# Recognition of a DUF4325 protein by a nanobody

A surface that mixes helices with loops, and hydrocarbon with charge, poses a double problem: a partner must cover the nonpolar groups while satisfying the polar ones it takes away from water. The site studied here, on a DUF4325 domain-containing protein from the Parcubacteria group, was of this kind.

Target: MGKTFIFNKERRGFYERMFRGINFLNFMIIELKKFGLTLTSRDDGREALAAFKPSLNNVSEHETIEIHFSGVNTFSPSWGDEFITPLFQIFGERLILVDMNNLSVQATINLLERIHKIKFNVA

Starting nanobody: QVQLQESGGGLVQPGGSLRLSCSASGSFSILYSMGWYRQALGKQRELVANIIADFLIKYIDSVKGRFTISRDNAKNMVYLQMNSLKPEDTAVYFCNAKEFLSGRGRSTENYWGQGTQVTVSS

Folding the sequences together gives this model.
């Protein structure tokens, strides 16, 4: 799986205004539903992250990543810890969680924050 | 809040091997980076190797192929296997760990060990 971002002339201007002070901002968007609607296996979470490892070797300080939870029915701490936690270690505050209305997602993210003593940015 | 303790330094002949270990203890959030720096007499401290999220690894060019960094996040340990050692590798080796301040991923706090001497001499 390669890097995916939303890019067009009008959207570029919007993101450049939102992140004032950055010359150019690349977005990467990952829709977790593309891995399935029930995200519970630790091994599956590890393999999902592996799809991005080649893209992660040269991450710049200006790259952001959005993780979209829309459509996900179940999201477990085991899956999340293998996928979300390493991305936070790489992107820091530039990791943004989007569409977290599902209660399973909220519970898992809250648990990961408590276990690791971190706080995610939620859009 | 993080204490780092190195071990494994010593005196070794050229071509020999050493394995450095470093343990992290104390009160901290996730240590997103762990690594090794070195400082030879009369020189500035320089990065040797670091590892982020147990798979994103960087080495300085002079040690590539000879040194291997690895990490055990569950034990908060980082290791440096040093093979084919040369006299120019002689230095004090420092363990480093990086934590995000307040856990939000914005600012970095660096922690350093006291250093362990590695001497490569016949």
């Amino acid at each position: 799986m390669g890097k995916t971002f939303i890019f067009n002339k009008e959207r570029r201007g919007f993101y450049e205004r939102m992140f004032r002070g950055i010359n150019f901002l690349n977005f990467m968007i990952i829709e977790l539903k593309k891995f399935g609607l029930t995200l519970t296996s630790r091994d599956d979470g590890r393999e999902a992250l592996a799809a991005f490892k080649p893209s992660l070797n040269n991450v710049s300080e200006h790259e952001t990543i959005e993780i979209h939870f829309s459509g996900v029915n179940t999201f477990s701490p085991s899956w999340g810890d293998e996928f979300i936690t390493p991305l936070f270690q790489i992107f820091g505050e530039r990791l943004i969680l989007v569409d977290m209305n599902n209660l399973s997602v909220q519970a898992t993210i809250n648990l990961l924050e408590r276990i690791h003593k971190i706080k995610f940015n939620v859009a | 809040q993080v204490q780092l303790q190195e071990s494994g330094g010593g005196l070794v002949q050229p071509g020999g091997s050493l394995r450095l270990s470093c343990s992290a203890s104390g009160s901290f959030s996730i240590l997103y980076s762990m690594g090794w720096y070195r400082q030879a007499l009369g020189k500035q401290r320089e990065l040797v190797a670091n590892i982020i999220a147990d798979f994103l690894i960087k080495y300085i060019d002079s040690v590539k192929g000879r040194f291997t960094i690895s990490r055990d996040n569950a034990k908060n340990m980082v290791y440096l296997q040093m093979n084919s050692l040369k006299p120019e590798d002689t230095a004090v080796y420092f363990c480093n760990a990086k934590e995000f301040l307040s856990g939000r991923g914005r600012s970095t706090e660096n922690y350093w060990g006291q250093g362990t001497q590695v001497t490569v001499s016949s």

All structures and binding outcomes here were computed, and none was measured. Residues are numbered sequentially along each chain, not by an antibody scheme. Each variant was made from, and compared with, the incumbent, the best design up to that point.

## I30V + F55L

In CDR1, Ile30 touched target Gln89 and Ile118 and shared a backbone hydrogen bond with His116. In CDR2, Phe55 lay against target Lys53, Leu56 and Ile90. The variant was predicted to bind far worse and could not be placed reliably. Both replacements removed nonpolar surface, a possible cause.

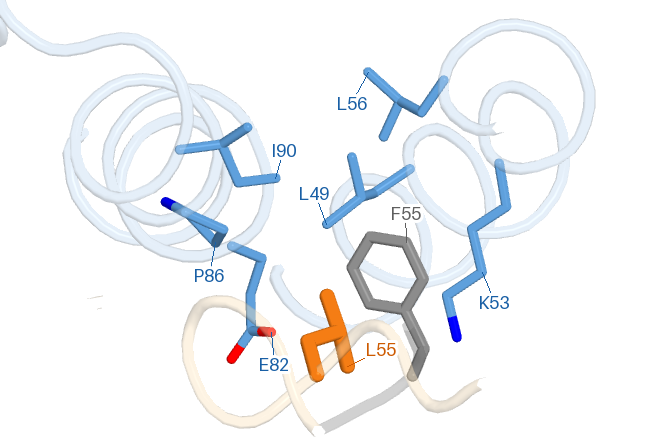
F55L beside target Lys53, Leu56 and Ile90, with the old side chain gray, the new one orange and target residues blue. Dashes in these pictures mark polar contacts in a single prediction; some don't hold up in repeat predictions, and the text doesn't count them.

## S29P + G105R

Binder Ser29 rested on target Lys117, while Gly105 in CDR3 bonded backbone to backbone with target Glu93. Predicted binding was far worse, with no dependable pose. Adding proline and removing glycine both restrict a backbone, so either loop might have been distorted.

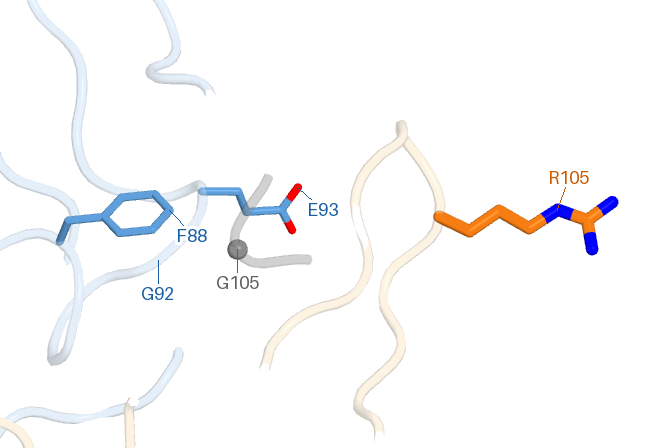
G105R overlaid on the incumbent's pose, near target Phe88, Gly92 and Glu93.

## R104Y + G105E + R106H

Binder Arg104 touched target Lys119, while Gly105 and Arg106 held target Glu93 by a backbone bond and a salt bridge, respectively. This variant was predicted to bind far worse, and its placement was uncertain. Trading two positive charges for a negative one may have repelled Glu93, although losing glycine could also have mattered.

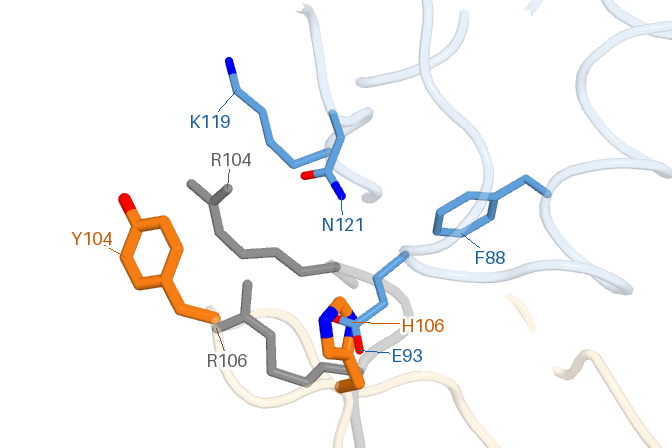
R104Y + R106H overlaid on the incumbent's pose, near target Glu93, Lys119 and Asn121.

## G105R

Binder Gly105, the backbone partner of target Glu93, was now replaced alone. The model predicted far worse binding and found no convincing pose. This replacement was therefore damaging without S29P, probably because the loop needed glycine's small size or unusual backbone angles.

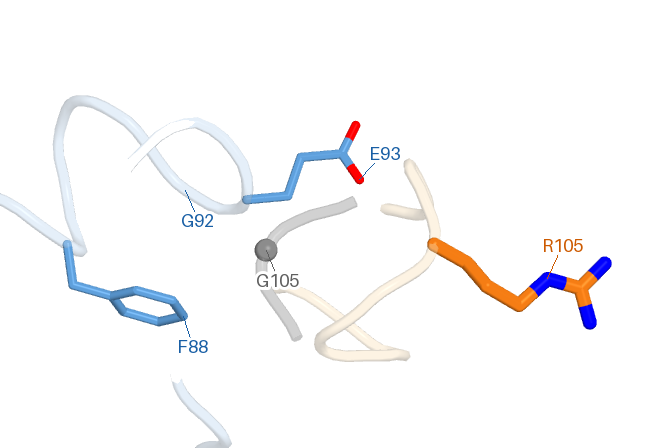
G105R alone, superimposed on the incumbent's pose beside target Phe88, Gly92 and Glu93.

## I30L

Binder Ile30, lying against target Gln89 and Ile118, was exchanged for its isomer. The variant was predicted to bind better and became the incumbent. Leu30 touched target Thr85, Gln89 and His116 and kept the backbone bond to His116. Branching one carbon farther from the main chain presumably let the same volume fit these helical residues more closely.

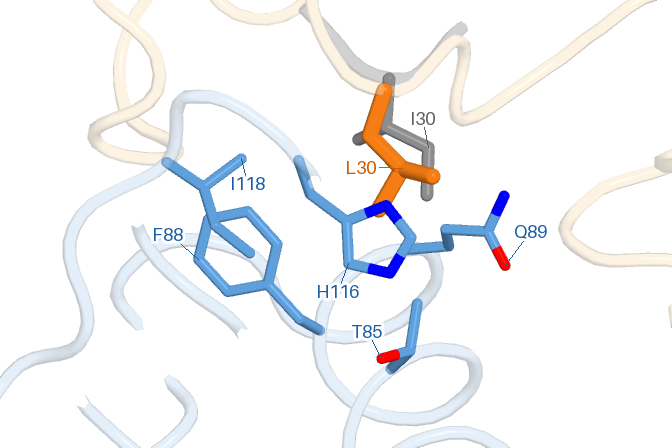
I30L among target Thr85, Gln89, His116 and Ile118.

## S29L + G103V + R104Y

Binder Ser29 touched target Lys117. Gly103 bonded to the backbone of target Lys119, on which binder Arg104 also leaned. The triple replacement was predicted to bind far worse. No trustworthy pose emerged, so contacts could not identify the cause.

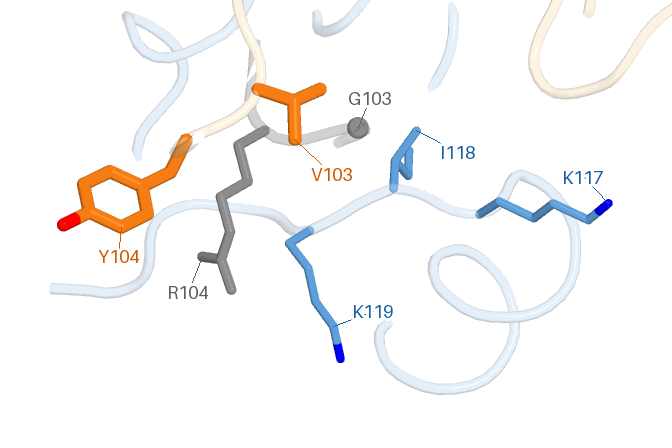
G103V + R104Y overlaid on the incumbent's pose, beside target Lys117, Ile118 and Lys119.

## Y32R + F55I + E99K

Binder Tyr32 touched target Gln89, Phe55 covered target Leu49, Lys53, Leu56 and Ile90, and binder Glu99 had no lasting contact. Predicted binding was better, and all three replacements were carried forward.

Arg32 hydrogen-bonded to the backbone of target Gln89 and Ile90, while Ile55 retained target Leu49 and Ile90. Elsewhere, binder Arg104 gained bonds to target Glu93 and Asn121, although Leu30 lost its bond to target His116. Arginine plausibly suited the carbonyls exposed at a helix end, but its contribution was not isolated.

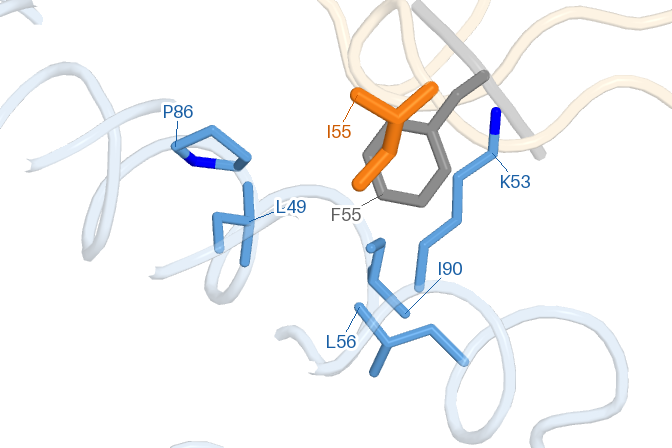
F55I beside target Leu49, Lys53, Leu56 and Ile90.

## S29P + R32K + R106Y

Binder Ser29 bonded to target His116 and touched Lys117, Arg32 bonded to target Gln89 and Ile90, and Arg106 lay on target Glu93. The variant was predicted to bind far worse.

Pro29 lost the His116 bond, and Lys32 bonded only to Gln89. Tyr106 spread over target Phe88, Gly92, Glu93 and Asn121, but binder Gly103 and Arg104 lost their backbone pairing. Broader contact apparently did not repay the missing hydrogen bonds.

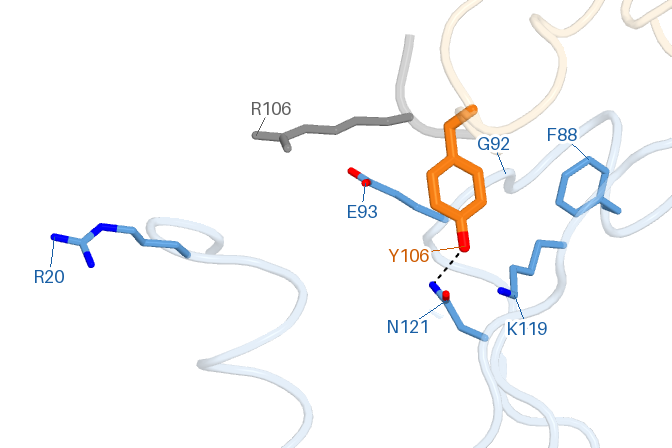
R106Y near target Phe88, Gly92, Glu93 and Asn121.

## L31S

Binder Leu31 engaged target Gln89 only through a hydrogen bond from its own main chain. With serine, predicted binding was far worse and no reliable pose remained. Since serine offers the same backbone groups, the leucine side chain may have been supporting the loop's shape.

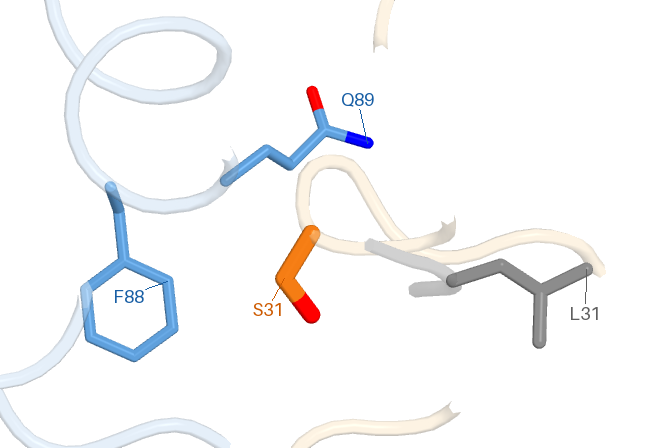
L31S overlaid on the incumbent's pose, near target Phe88 and Gln89.

## F28D + G103P

Binder Phe28 had no persistent contact, and Gly103 paired with the backbone of target Lys119. Predicted to bind better, this variant became the incumbent.

Pro103 kept that pairing and added contact with target Ile118 and Lys119, Asp28 grazed target Lys117, and binder Leu30 regained its bond to target His116. Proline may have stiffened CDR3 in a useful shape, and aspartate may have complemented the nearby lysine. Neither was tested alone.

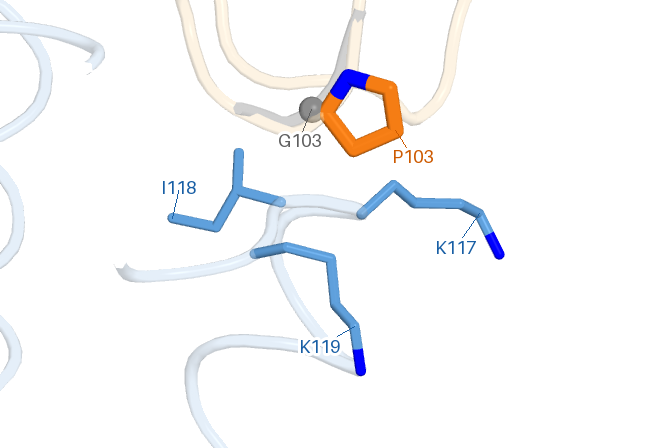
G103P beside target Lys117, Ile118 and Lys119.

## L31E

Binder Leu31, still bonded through its backbone to target Gln89, was replaced by an acid. The prediction was far worse binding, with no settled placement. Like serine, glutamate may have failed to provide nonpolar support within the nanobody.

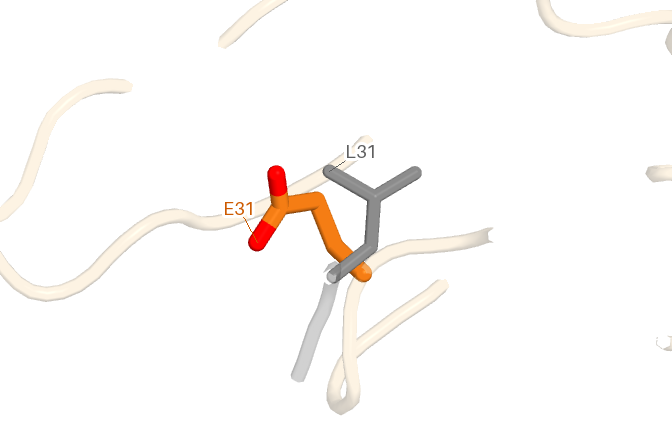
L31E superimposed on the incumbent's pose, with no target residue close enough to draw.

## P103A + R104S + G105R

These three binder residues paired with the backbone of target Lys119 and Glu93, and Arg104 also bonded to target Phe120 and Asn121. The variant was predicted to bind far worse. Ala103 made no lasting contact, while Ser104 and Arg105 merely brushed Glu93. G105R, already harmful alone, may have sufficed to detach the segment.

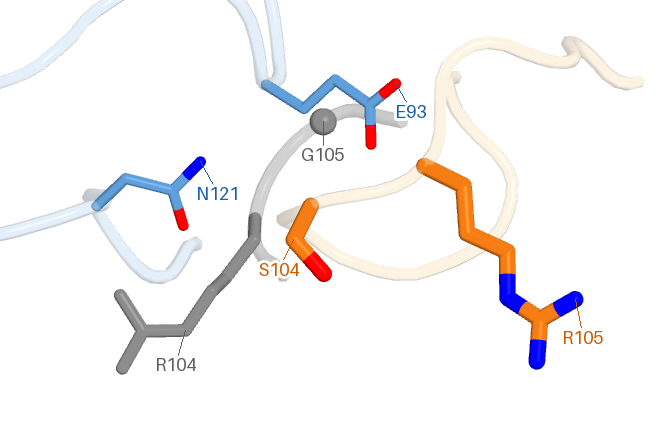
R104S + G105R near target Glu93 and Asn121, with the incumbent laid onto the new pose.

## L31R

A positive charge replaced binder Leu31, whose backbone bonded to target Gln89. Modelled binding was far worse. The pose shifted, Arg31 found no stable partner, and binder Leu30 and Arg32 lost their bonds to target His116 and Gln89. New contacts from binder Lys99 and Phe100 did not compensate. With serine and both charges disfavored, lost hydrophobicity was the likeliest common cause.

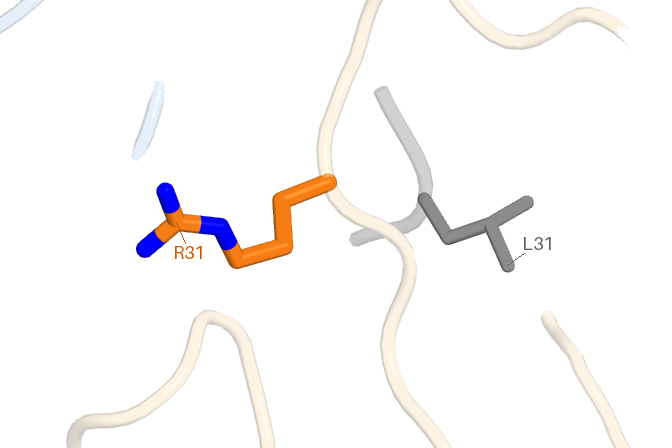
L31R with the incumbent laid onto the new pose and no target residue close enough to draw.

## I55P + L56M + P103F

Binder Ile55 touched target Leu49 and Ile90 and bonded through its backbone to Lys53. Binder Leu56 met target Leu56 and Ile90, and Pro103 lay on target Ile118 and Lys119. The variant was predicted to bind worse.

Phe103 preserved proline's contacts and Met56 added target Asn57, but Pro55 lost Ile90 and the Lys53 bond. This suggested a cost at position 55, although a more flexible CDR3 could have contributed.

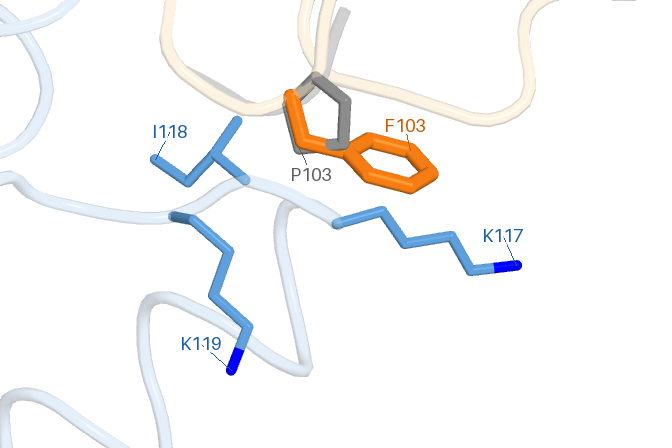
P103F beside target Lys117, Ile118 and Lys119.

## L30I + L31S

Binder Leu30 nestled among target Thr85, Gln89, His116 and Ile118, and Leu31 bonded to target Gln89. The pair of replacements was predicted to bind far worse, leaving no credible pose. This agreed with the single replacements, which had favored leucine at both positions.

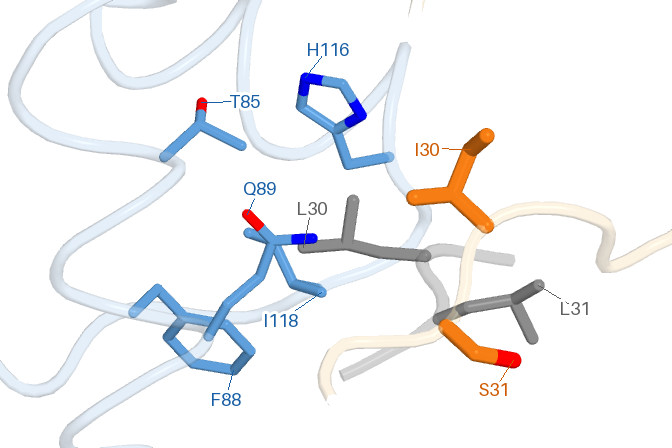
L30I + L31S overlaid on the incumbent's pose, near target Thr85, Gln89, His116 and Ile118.

## L56I + F100S

Binder Leu56 touched target Leu56 and Ile90, while Phe100 covered target Phe88, Gln89 and Gly92. Predicted binding became far worse. Ile56 kept both partners, but Ser100 scarcely reached Phe88, making loss of the broad aromatic surface the more probable cause.

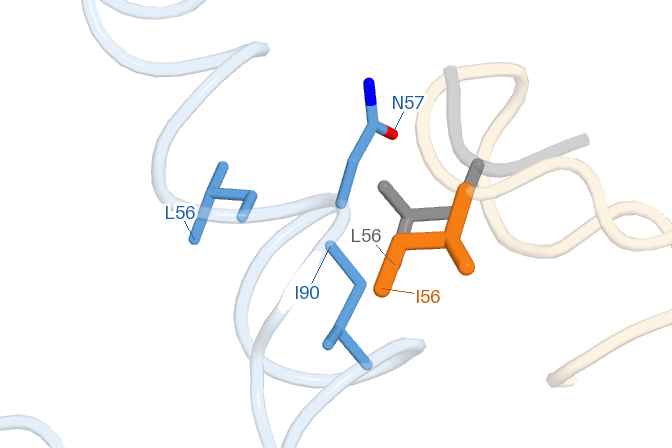
L56I beside target Leu56, Asn57 and Ile90.

## L30I + L31V + R104K

Binder Leu30 and Leu31 both engaged target Gln89, with Leu30 also reaching target Thr85, His116 and Ile118. Binder Arg104 bonded to target Glu93, Phe120 and Asn121. The variant was predicted to bind worse.

Ile30 lost Thr85, Ile118 and the His116 bond, and Lys104 lost the Phe120 bond, perhaps because an amine cannot bridge acceptors as widely as a guanidinium group. Val31 kept its backbone bond, consistent with a nonpolar residue being better tolerated there.

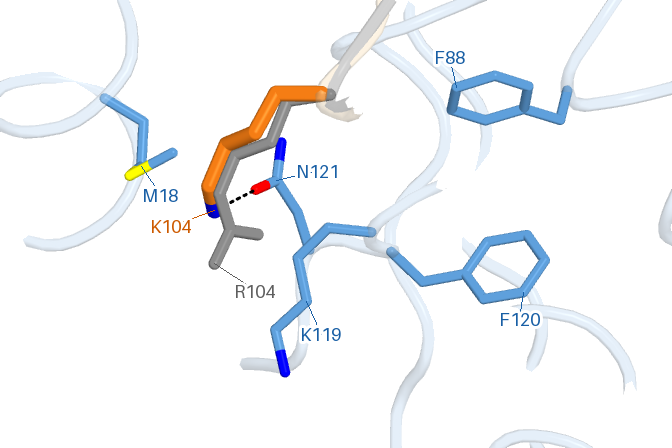
R104K near target Lys119, Phe120 and Asn121.

## F28D + I30L + Y32R + F55I + E99K + G103P

The best design carried these six replacements. It was predicted to bind far better than the starting nanobody, through a confidently modelled interface.

Final nanobody: QVQLQESGGGLVQPGGSLRLSCSASGSDSLLRSMGWYRQALGKQRELVANIIADILIKYIDSVKGRFTISRDNAKNMVYLQMNSLKPEDTAVYFCNAKKFLSPRGRSTENYWGQGTQVTVSS

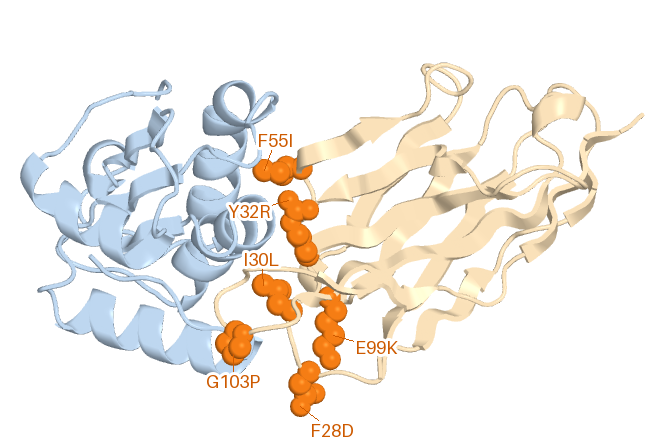
The final complex, with the target pale blue, the binder pale orange and side chains that differ from the start as orange spheres.

## What this target asked of a binder

The predictions favored nonpolar cover around the target helix bearing Phe88, Gln89 and Ile90, supplied by binder Leu30, Ile52, Ala53, Ile55, Leu56 and the aromatic Phe100. Arg32 added hydrogen-bond donors at the end of that helix. In CDR3, the favored Pro103, Arg104 and Gly105 paired with the backbone of target Lys119 and Glu93, with the arginine also reaching Phe120 and Asn121. Of the retained replacements, only I30L was tested alone.

The predictions argued most directly against polar or charged residues at binder position 31, and against giving up Gly105. Combined replacements also cautioned against proline at 29 or 55, a small polar residue at 100, and lysine in place of Arg32 or Arg104.